Minibinder design against an aldo/keto reductase

The target was an aldo/keto reductase from Alphaproteobacteria.

Target sequence: MSPPNKGTDMDPKSEITLHTGKKMPVLGLGTWQLTNDTAGTVAAALELGYAMIDTSGDYGTQPGIADGINRSGIERADFFLVTKVEETDDAYLATRKNLDELRLDYADLMLIHRPPRAGAGEDLWQGLIRAKEDGLAKDIGVSNYSIDLIDALIEATDEVPTVNQIEWSPFGYSDGMMRYAQEKKIVIQAYSPLTRTRRLRDETLAGIAAKYRKSPAQVLIRWNLQRGSAPLPKANQRQHLEENIAVFDFDIGEEDLETLNRLNERYSSLGTLPYI

Starting binder sequence: GPPTPEEQRAINEEVIRKTQESKEAKRGVLADLYRMLAELKAEKQAVSDAGGGSPEGKAEMAELQEQINGTQSHIAFIKYELARLDALEAARQ

Folding the sequences together gives this model.
Amino acid sequence: MSPPNKGTDMDPKSEITLHTGKKMPVLGLGTWQLTNDTAGTVAAALELGYAMIDTSGDYGTQPGIADGINRSGIERADFFLVTKVEETDDAYLATRKNLDELRLDYADLMLIHRPPRAGAGEDLWQGLIRAKEDGLAKDIGVSNYSIDLIDALIEATDEVPTVNQIEWSPFGYSDGMMRYAQEKKIVIQAYSPLTRTRRLRDETLAGIAAKYRKSPAQVLIRWNLQRGSAPLPKANQRQHLEENIAVFDFDIGEEDLETLNRLNERYSSLGTLPYI
Amino acid sequence: GPPTPEEQRAINEEVIRKTQESKEAKRGVLADLYRMLAELKAEKQAVSDAGGGSPEGKAEMAELQEQINGTQSHIAFIKYELARLDALEAARQ
């Protein structure tokens, strides 16, 4: 007799309800530096059941992503597209440029990629608000923003970001940001959830992974899902795409989650965590 | 009607200023990418020195090489964008 399922309700099609009432998939494909057959990798991910694709114009991959989407034949309503405007852009014009590169009429989520050198990007945010009003973006958010910077945007515009996309893993996260995001109903999208492989050999992580008969990568993705963030793992190979989405058939127990939480060293594969 | 010569000069100066701002941001991204590339190459060398011939070492080196390749492609793209911005700035001066 098989043991009962521990009650995870999630599958690859599961969604988070954003504070606007719109739905966002719990897991996506990250495309940062996804340059080895971009189109083929995107098409394979969609075939495998990934429902969200994260990109940015400054990655140089958006034409290939457009090709992969077209090759797959997926209906527009069946995938969630995230892209970004840069801190030095005119946000409205850059939104149109991103959509032209992707050959789409709208993005499901448009983000400010990172804060400008000075201020919180209030003009950028107003440009994204205009893009949303015009139907070019369904929802808008930020990336790499601190609490103070998000508060400044809300103060200036009365518009709460739906998402803060930030580096997020058991090795590097902020309890303060997690509590703030929960209070404001902002969803954390986790980039570099696999630490660009640099922490996959950690002995504590490996021990937990062996306990659940999963890979360290799968445990890191599952940790995000169970903590309420939306991970965006990258993979260039079909085997890794398959591995990264095979995270809906187990639950990490509370004690093991607490053990993973204690791995926090404020690790950043980028050198610093800019949202702190 | 069309901008006066003074108005056209002001438009050109704003484009130059915005372009310089964008170039400065991209130079920062490029510097970060070069630092990352150096770190990846050093890590790959360390794995090689510690027994890169084992199955585990070979797998780790292959993963690091993939990251090196992606970082190099990204560097090339940012350099291409910087060259485009140089041309835009030159056309406005």

All structures were computed, and every statement about binding is a prediction from a modelled interface, not a measurement.

E24Y + R35A, both in the binder's first helix, left predicted binding about the same. Binder Glu24 had formed a salt bridge with target Arg117, and tyrosine packed against that arginine instead. Arg35 had only grazed target Leu270, while alanine made no lasting contact. The starting design remained the incumbent, the best design so far.

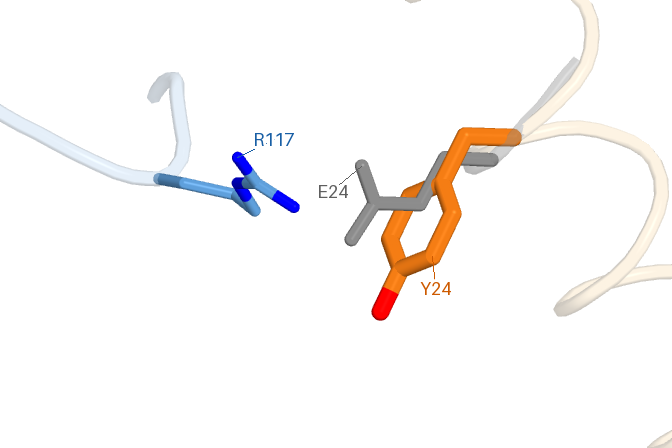
E24Y beside target Arg117, with the old side chain in gray, the new one in orange and target residues in blue. The close-ups each come from a single predicted structure, whose polar contacts are dashed; the discussion ignores those that don't recur across predictions.

E63D, in the second helix, made little difference in silico. The glutamate had brushed target Thr197 and His240, and the shorter aspartate brushed Gln237 and His240. Trading such faint contacts while keeping the charge apparently mattered little, and Glu63 stayed.

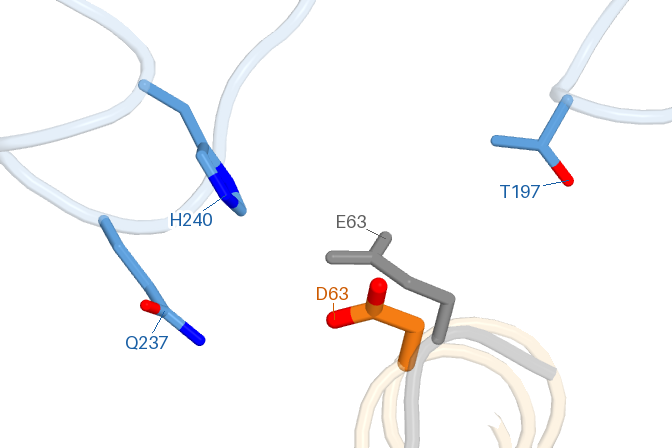
E63D with target Thr197, Gln237 and His240.

R35L + F77K was predicted to diminish binding sharply and was dropped. Phe77, in the binder's second helix, had packed against target Asp58, Tyr59 and Gly60, whereas Arg35 lay at the fringe. The variant could not be placed reliably, so its contacts were unknown. Swapping an aromatic ring for a flexible, charged chain was the likelier cause, though the pair did not isolate it.

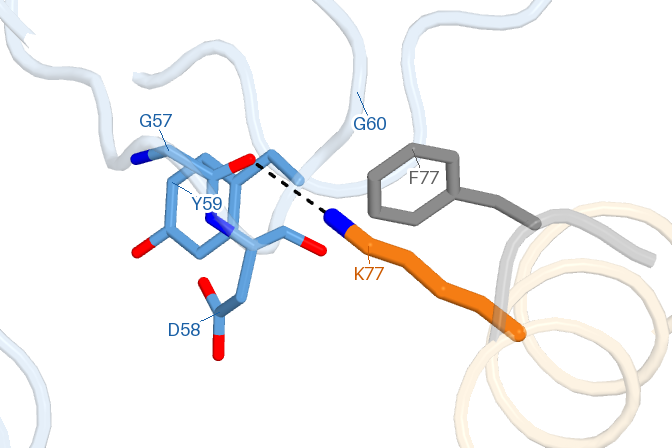
F77K with target Gly57, Asp58, Tyr59 and Gly60.

With E56D + E66L, both in the second helix, the modelled interaction got much weaker. Binder Glu56 had made no consistent contact, but Glu66 had packed against and hydrogen-bonded to target Asn236. A leucine side chain cannot form that bond, which may have contributed. With no dependable pose, neither replacement could be singled out, and both were discarded.

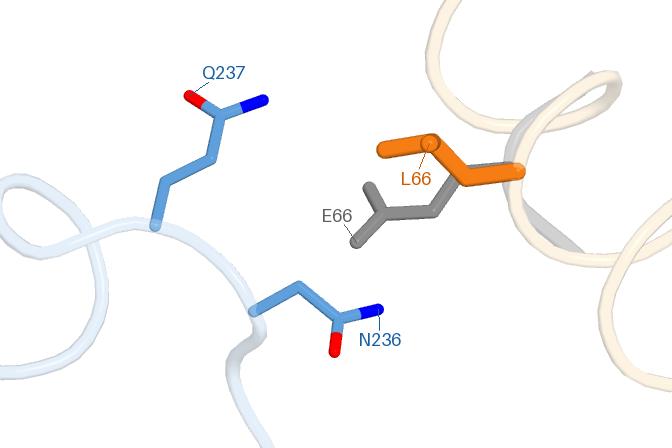
E66L near target Asn236 and Gln237, with the variant laid onto the earlier design's pose.

R35K + S73G performed about as well as the incumbent in silico and was not kept. Lys35 lost the arginine's slight touch on target Leu270. In the second helix, Ser73 had packed on target Thr35, which glycine hardly reached. The backbone of binder Gly70 gained a hydrogen bond to Thr35, perhaps making up for the missing side chain.

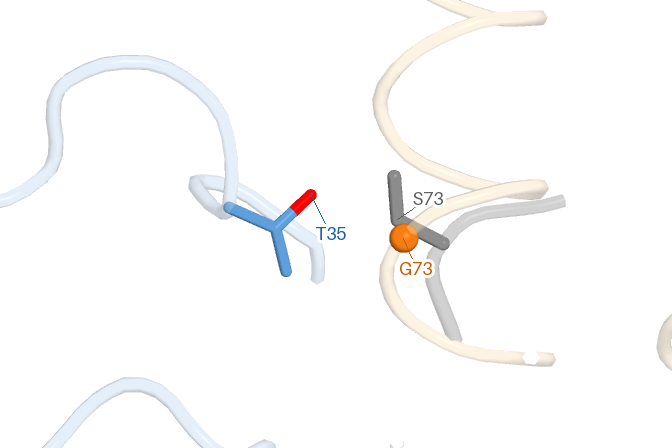
S73G beside target Thr35.

S73N + F77I was far less likely to bind, by the model. The packing of binder Ser73 on target Thr35 and of Phe77 on the Asp58 to Gly60 stretch gave way to an uncertain pose. Isoleucine is hydrophobic but lacks a flat aromatic face, so hydrophobicity alone may not have sufficed at position 77, although Asn73 could have shared the blame. The incumbent stood.

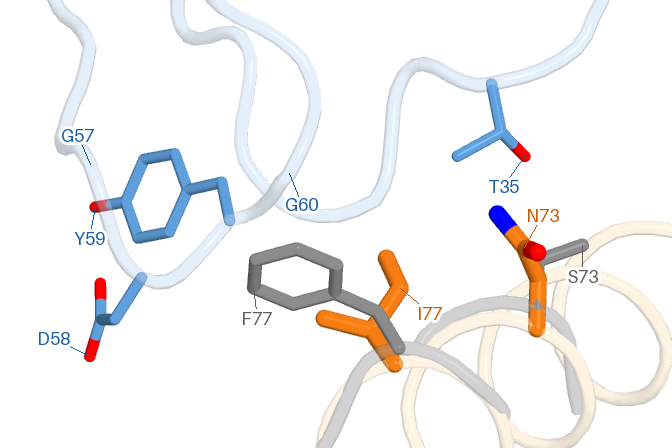
S73N + F77I near target Thr35 and Gly57 to Gly60, with the variant laid onto the earlier design's pose.

E66D + E81Q, in the second helix, was predicted to boost binding. Binder Asp66 hydrogen-bonded to target Gln237, where the longer glutamate had engaged Asn236. Glu81 had made no stable contact, and Gln81 lightly touched target Gly57 and Asp58. Removing a negative charge near Asp58 may have helped, but the two effects were not separated. This variant became the incumbent.

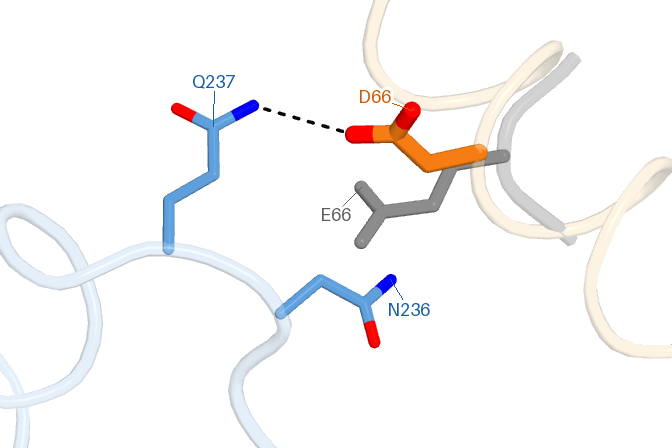
E66D with target Asn236 and Gln237.

After E60W + E63D, the modelled interaction was essentially unchanged. Binder Glu60, in the second helix, had formed a salt bridge with target Arg201, and tryptophan packed on that arginine instead. Asp63 kept only a faint contact with Thr197, and binder Asp66 lost its bond to Gln237. As at position 24, a ring seemed able to stand in for an acid beside an arginine. Neither replacement was adopted.

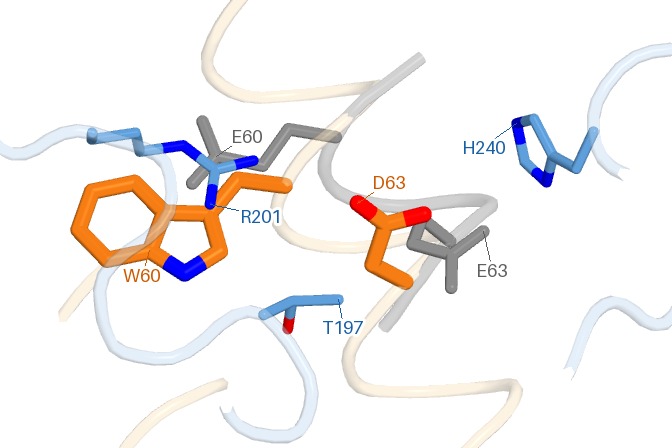
E60W + E63D with target Thr197, Arg201 and His240.

M36F, in the first helix, gave a poorer predicted binder. The methionine had packed against target Trp32, Arg196 and Leu270. Phenylalanine kept Trp32 and Arg196 but lost Leu270, and the bond from binder Asp66 to Gln237 also disappeared. A rigid ring may have been less able than flexible methionine to reach all these neighbours at once, and Met36 stayed.

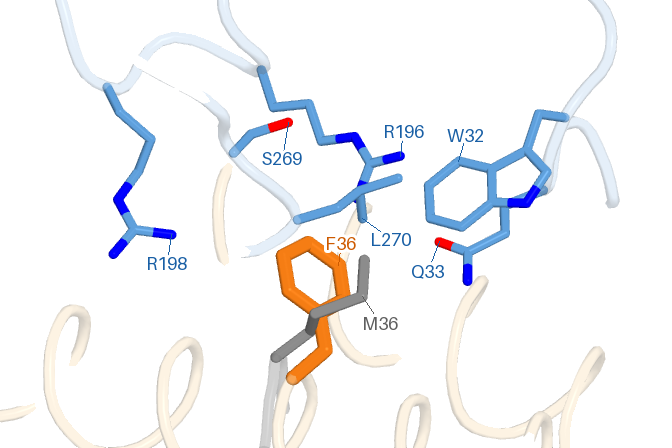
M36F among target Trp32, Gln33, Arg196, Arg198, Ser269 and Leu270.

M36E + E60R underperformed in silico and was set aside. The binder took a different pose, in which Glu36 formed a salt bridge with target Arg198 in place of methionine's packing. Arg60 lost the salt bridge to target Arg201 and found no regular partner. Lost hydrophobic contact and repulsion between the arginines were both plausible causes.

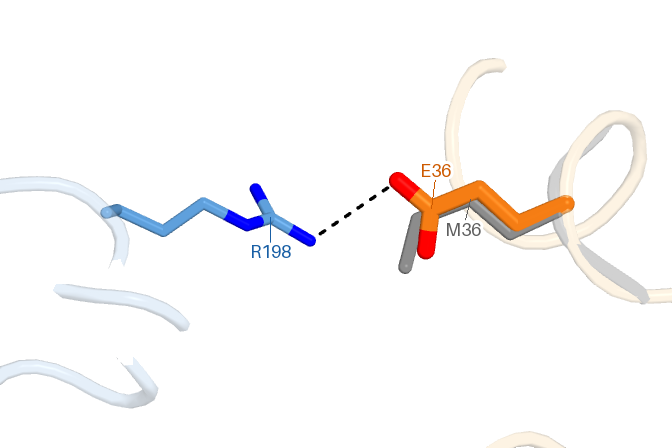
M36E near target Arg198, with the old binder laid onto the new pose.

F77N made the modelled interaction far weaker. Asparagine hydrogen-bonded to the backbone of target Asp58 but gave up the ring's packing on Asp58, Tyr59 and Gly60. Binder His74 lost its own bond to that backbone, while Gln67 gained one to Arg198. This single replacement showed the value of Phe77 directly and suggested that new hydrogen bonds could not repay the loss of its broad contact surface. Phenylalanine was retained.

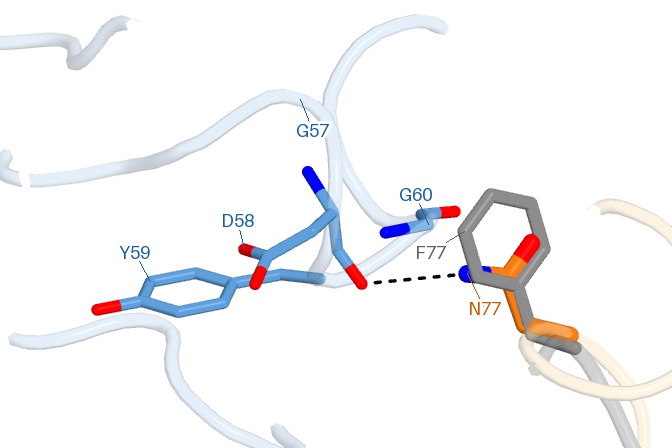
F77N with target Gly57, Asp58, Tyr59 and Gly60.

V29I + D66E neither boosted nor diminished predicted binding appreciably, so the incumbent held. In the first helix, Ile29 added a light touch on target Asp58 to the one valine had made on Arg114. Glu66 returned from target Gln237 to packing and hydrogen bonding with Asn236. Either acid therefore seemed workable at position 66, hinting that Gln81 had contributed to the earlier gain, although Ile29 could have masked a loss.

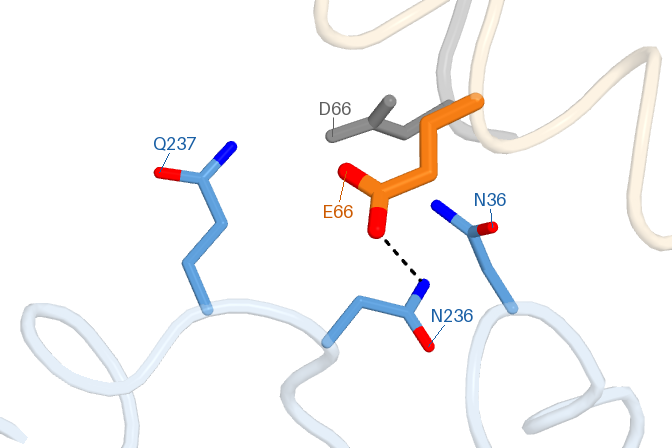
D66E with target Asn36, Asn236 and Gln237.

L40D, in the first helix, outperformed the incumbent in silico. The leucine had scarcely reached Arg196 and Arg198 in a target loop, whereas aspartate formed salt bridges with both. Binder Gln67 also gained a hydrogen bond to Arg196, though Glu43 lost its salt bridge to Arg198. A carboxylate evidently suited this positively charged spot better than a hydrocarbon side chain, and Asp40 was carried forward.

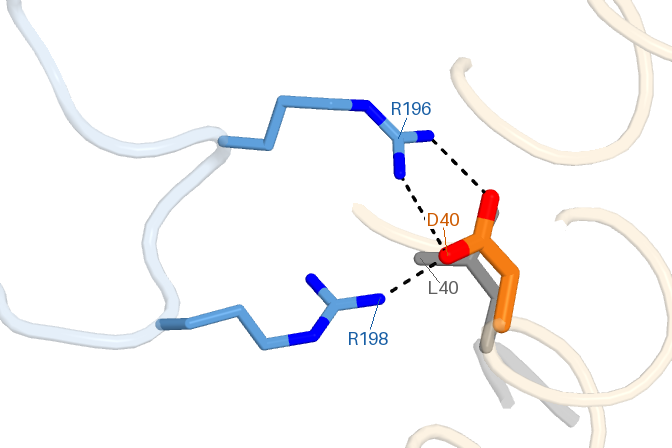
L40D with target Arg196 and Arg198.

T71D + S73D, in the second helix, was more likely to bind, by the model. Asp71 kept threonine's hydrogen bond to target Gln33 and added a salt bridge to Arg196. Asp73 kept serine's packing on target Thr35 and added a hydrogen bond to it. Binder Gln67 shifted its Arg196 bond to that residue's backbone and also bonded to Arg198, on which Glu43 now packed. Both aspartates added polar contacts while preserving old ones, so neither could take sole credit. The pair joined the incumbent.

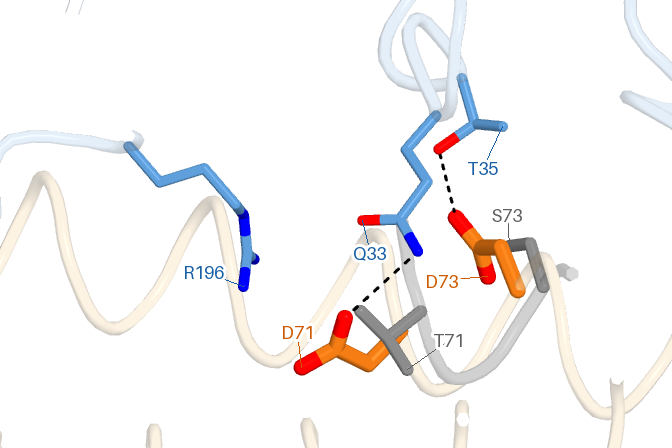
T71D + S73D with target Gln33, Thr35 and Arg196.

G28E + M36F, both in the first helix, came out about level in predicted binding and was not adopted. Glu28 formed a salt bridge with target Arg117, where glycine had made no persistent contact. Phe36 packed on Trp32 and Leu270 but, unlike methionine, missed Arg196. Binder Asp71 lost its salt bridge to Arg196 and gained a backbone hydrogen bond to Gln33. Glu28 may have offset a cost from the ring, but the binder had also changed since M36F was tried alone.

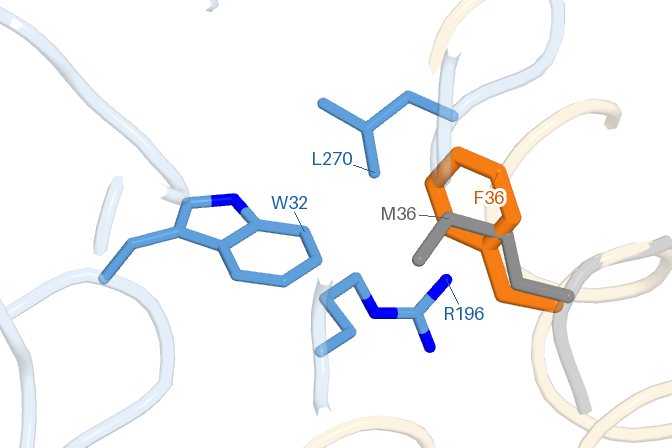
M36F with target Trp32, Arg196 and Leu270.

The best design overall carried L40D + E66D + T71D + S73D + E81Q. It was a far better predicted binder than the starting design, and its interface was modelled with confidence.

Final binder sequence: GPPTPEEQRAINEEVIRKTQESKEAKRGVLADLYRMLAEDKAEKQAVSDAGGGSPEGKAEMAELQDQINGDQDHIAFIKYQLARLDALEAARQ

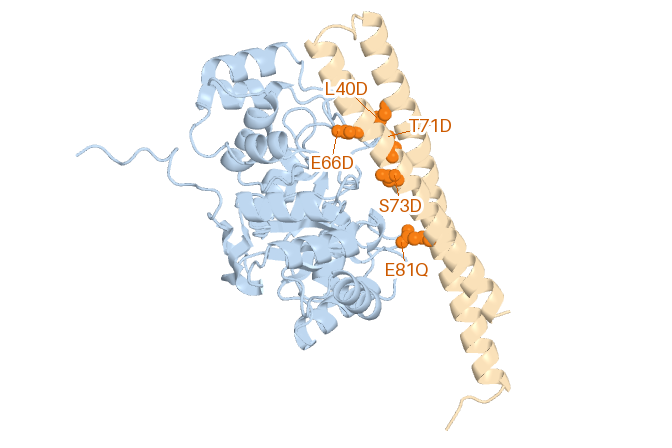
The whole final complex, with the target in pale blue, the binder in pale orange and side chains that differ from the start as orange spheres.

For this target, the predictions favored hydrophobic anchors combined with acids facing the target's arginines. Binder position 77 needed its phenylalanine against target Asp58, Tyr59 and Gly60. Position 36 did best with flexible methionine against Trp32, Arg196 and Leu270. Binder His74, never replaced, packed on Trp32 and Gln33 and hydrogen-bonded to Gln33 and the Asp58 backbone.

At the target's Arg196 to Arg198 loop, the model favored aspartate at binder position 40, with the unvaried Gln67 supplying hydrogen bonds. Aspartates at 71 and 73 were favored as a pair, reaching Gln33, Arg196 and Thr35. Binder Glu24 and Glu60 paired with target Arg117 and Arg201, though aromatic replacements were tolerated in the combinations tried. Position 66 accepted either acid, and neither Asp66 nor Gln81 held a firm contact in the final model.

The predictions argued most strongly against giving up the ring at position 77. They also disfavored phenylalanine alone at 36 and, less certainly because they came in pairs, glutamate at 36, arginine at 60 and leucine at 66. Binder Arg84 ended up near target Lys97, a like-charge pairing whose cost was not tested.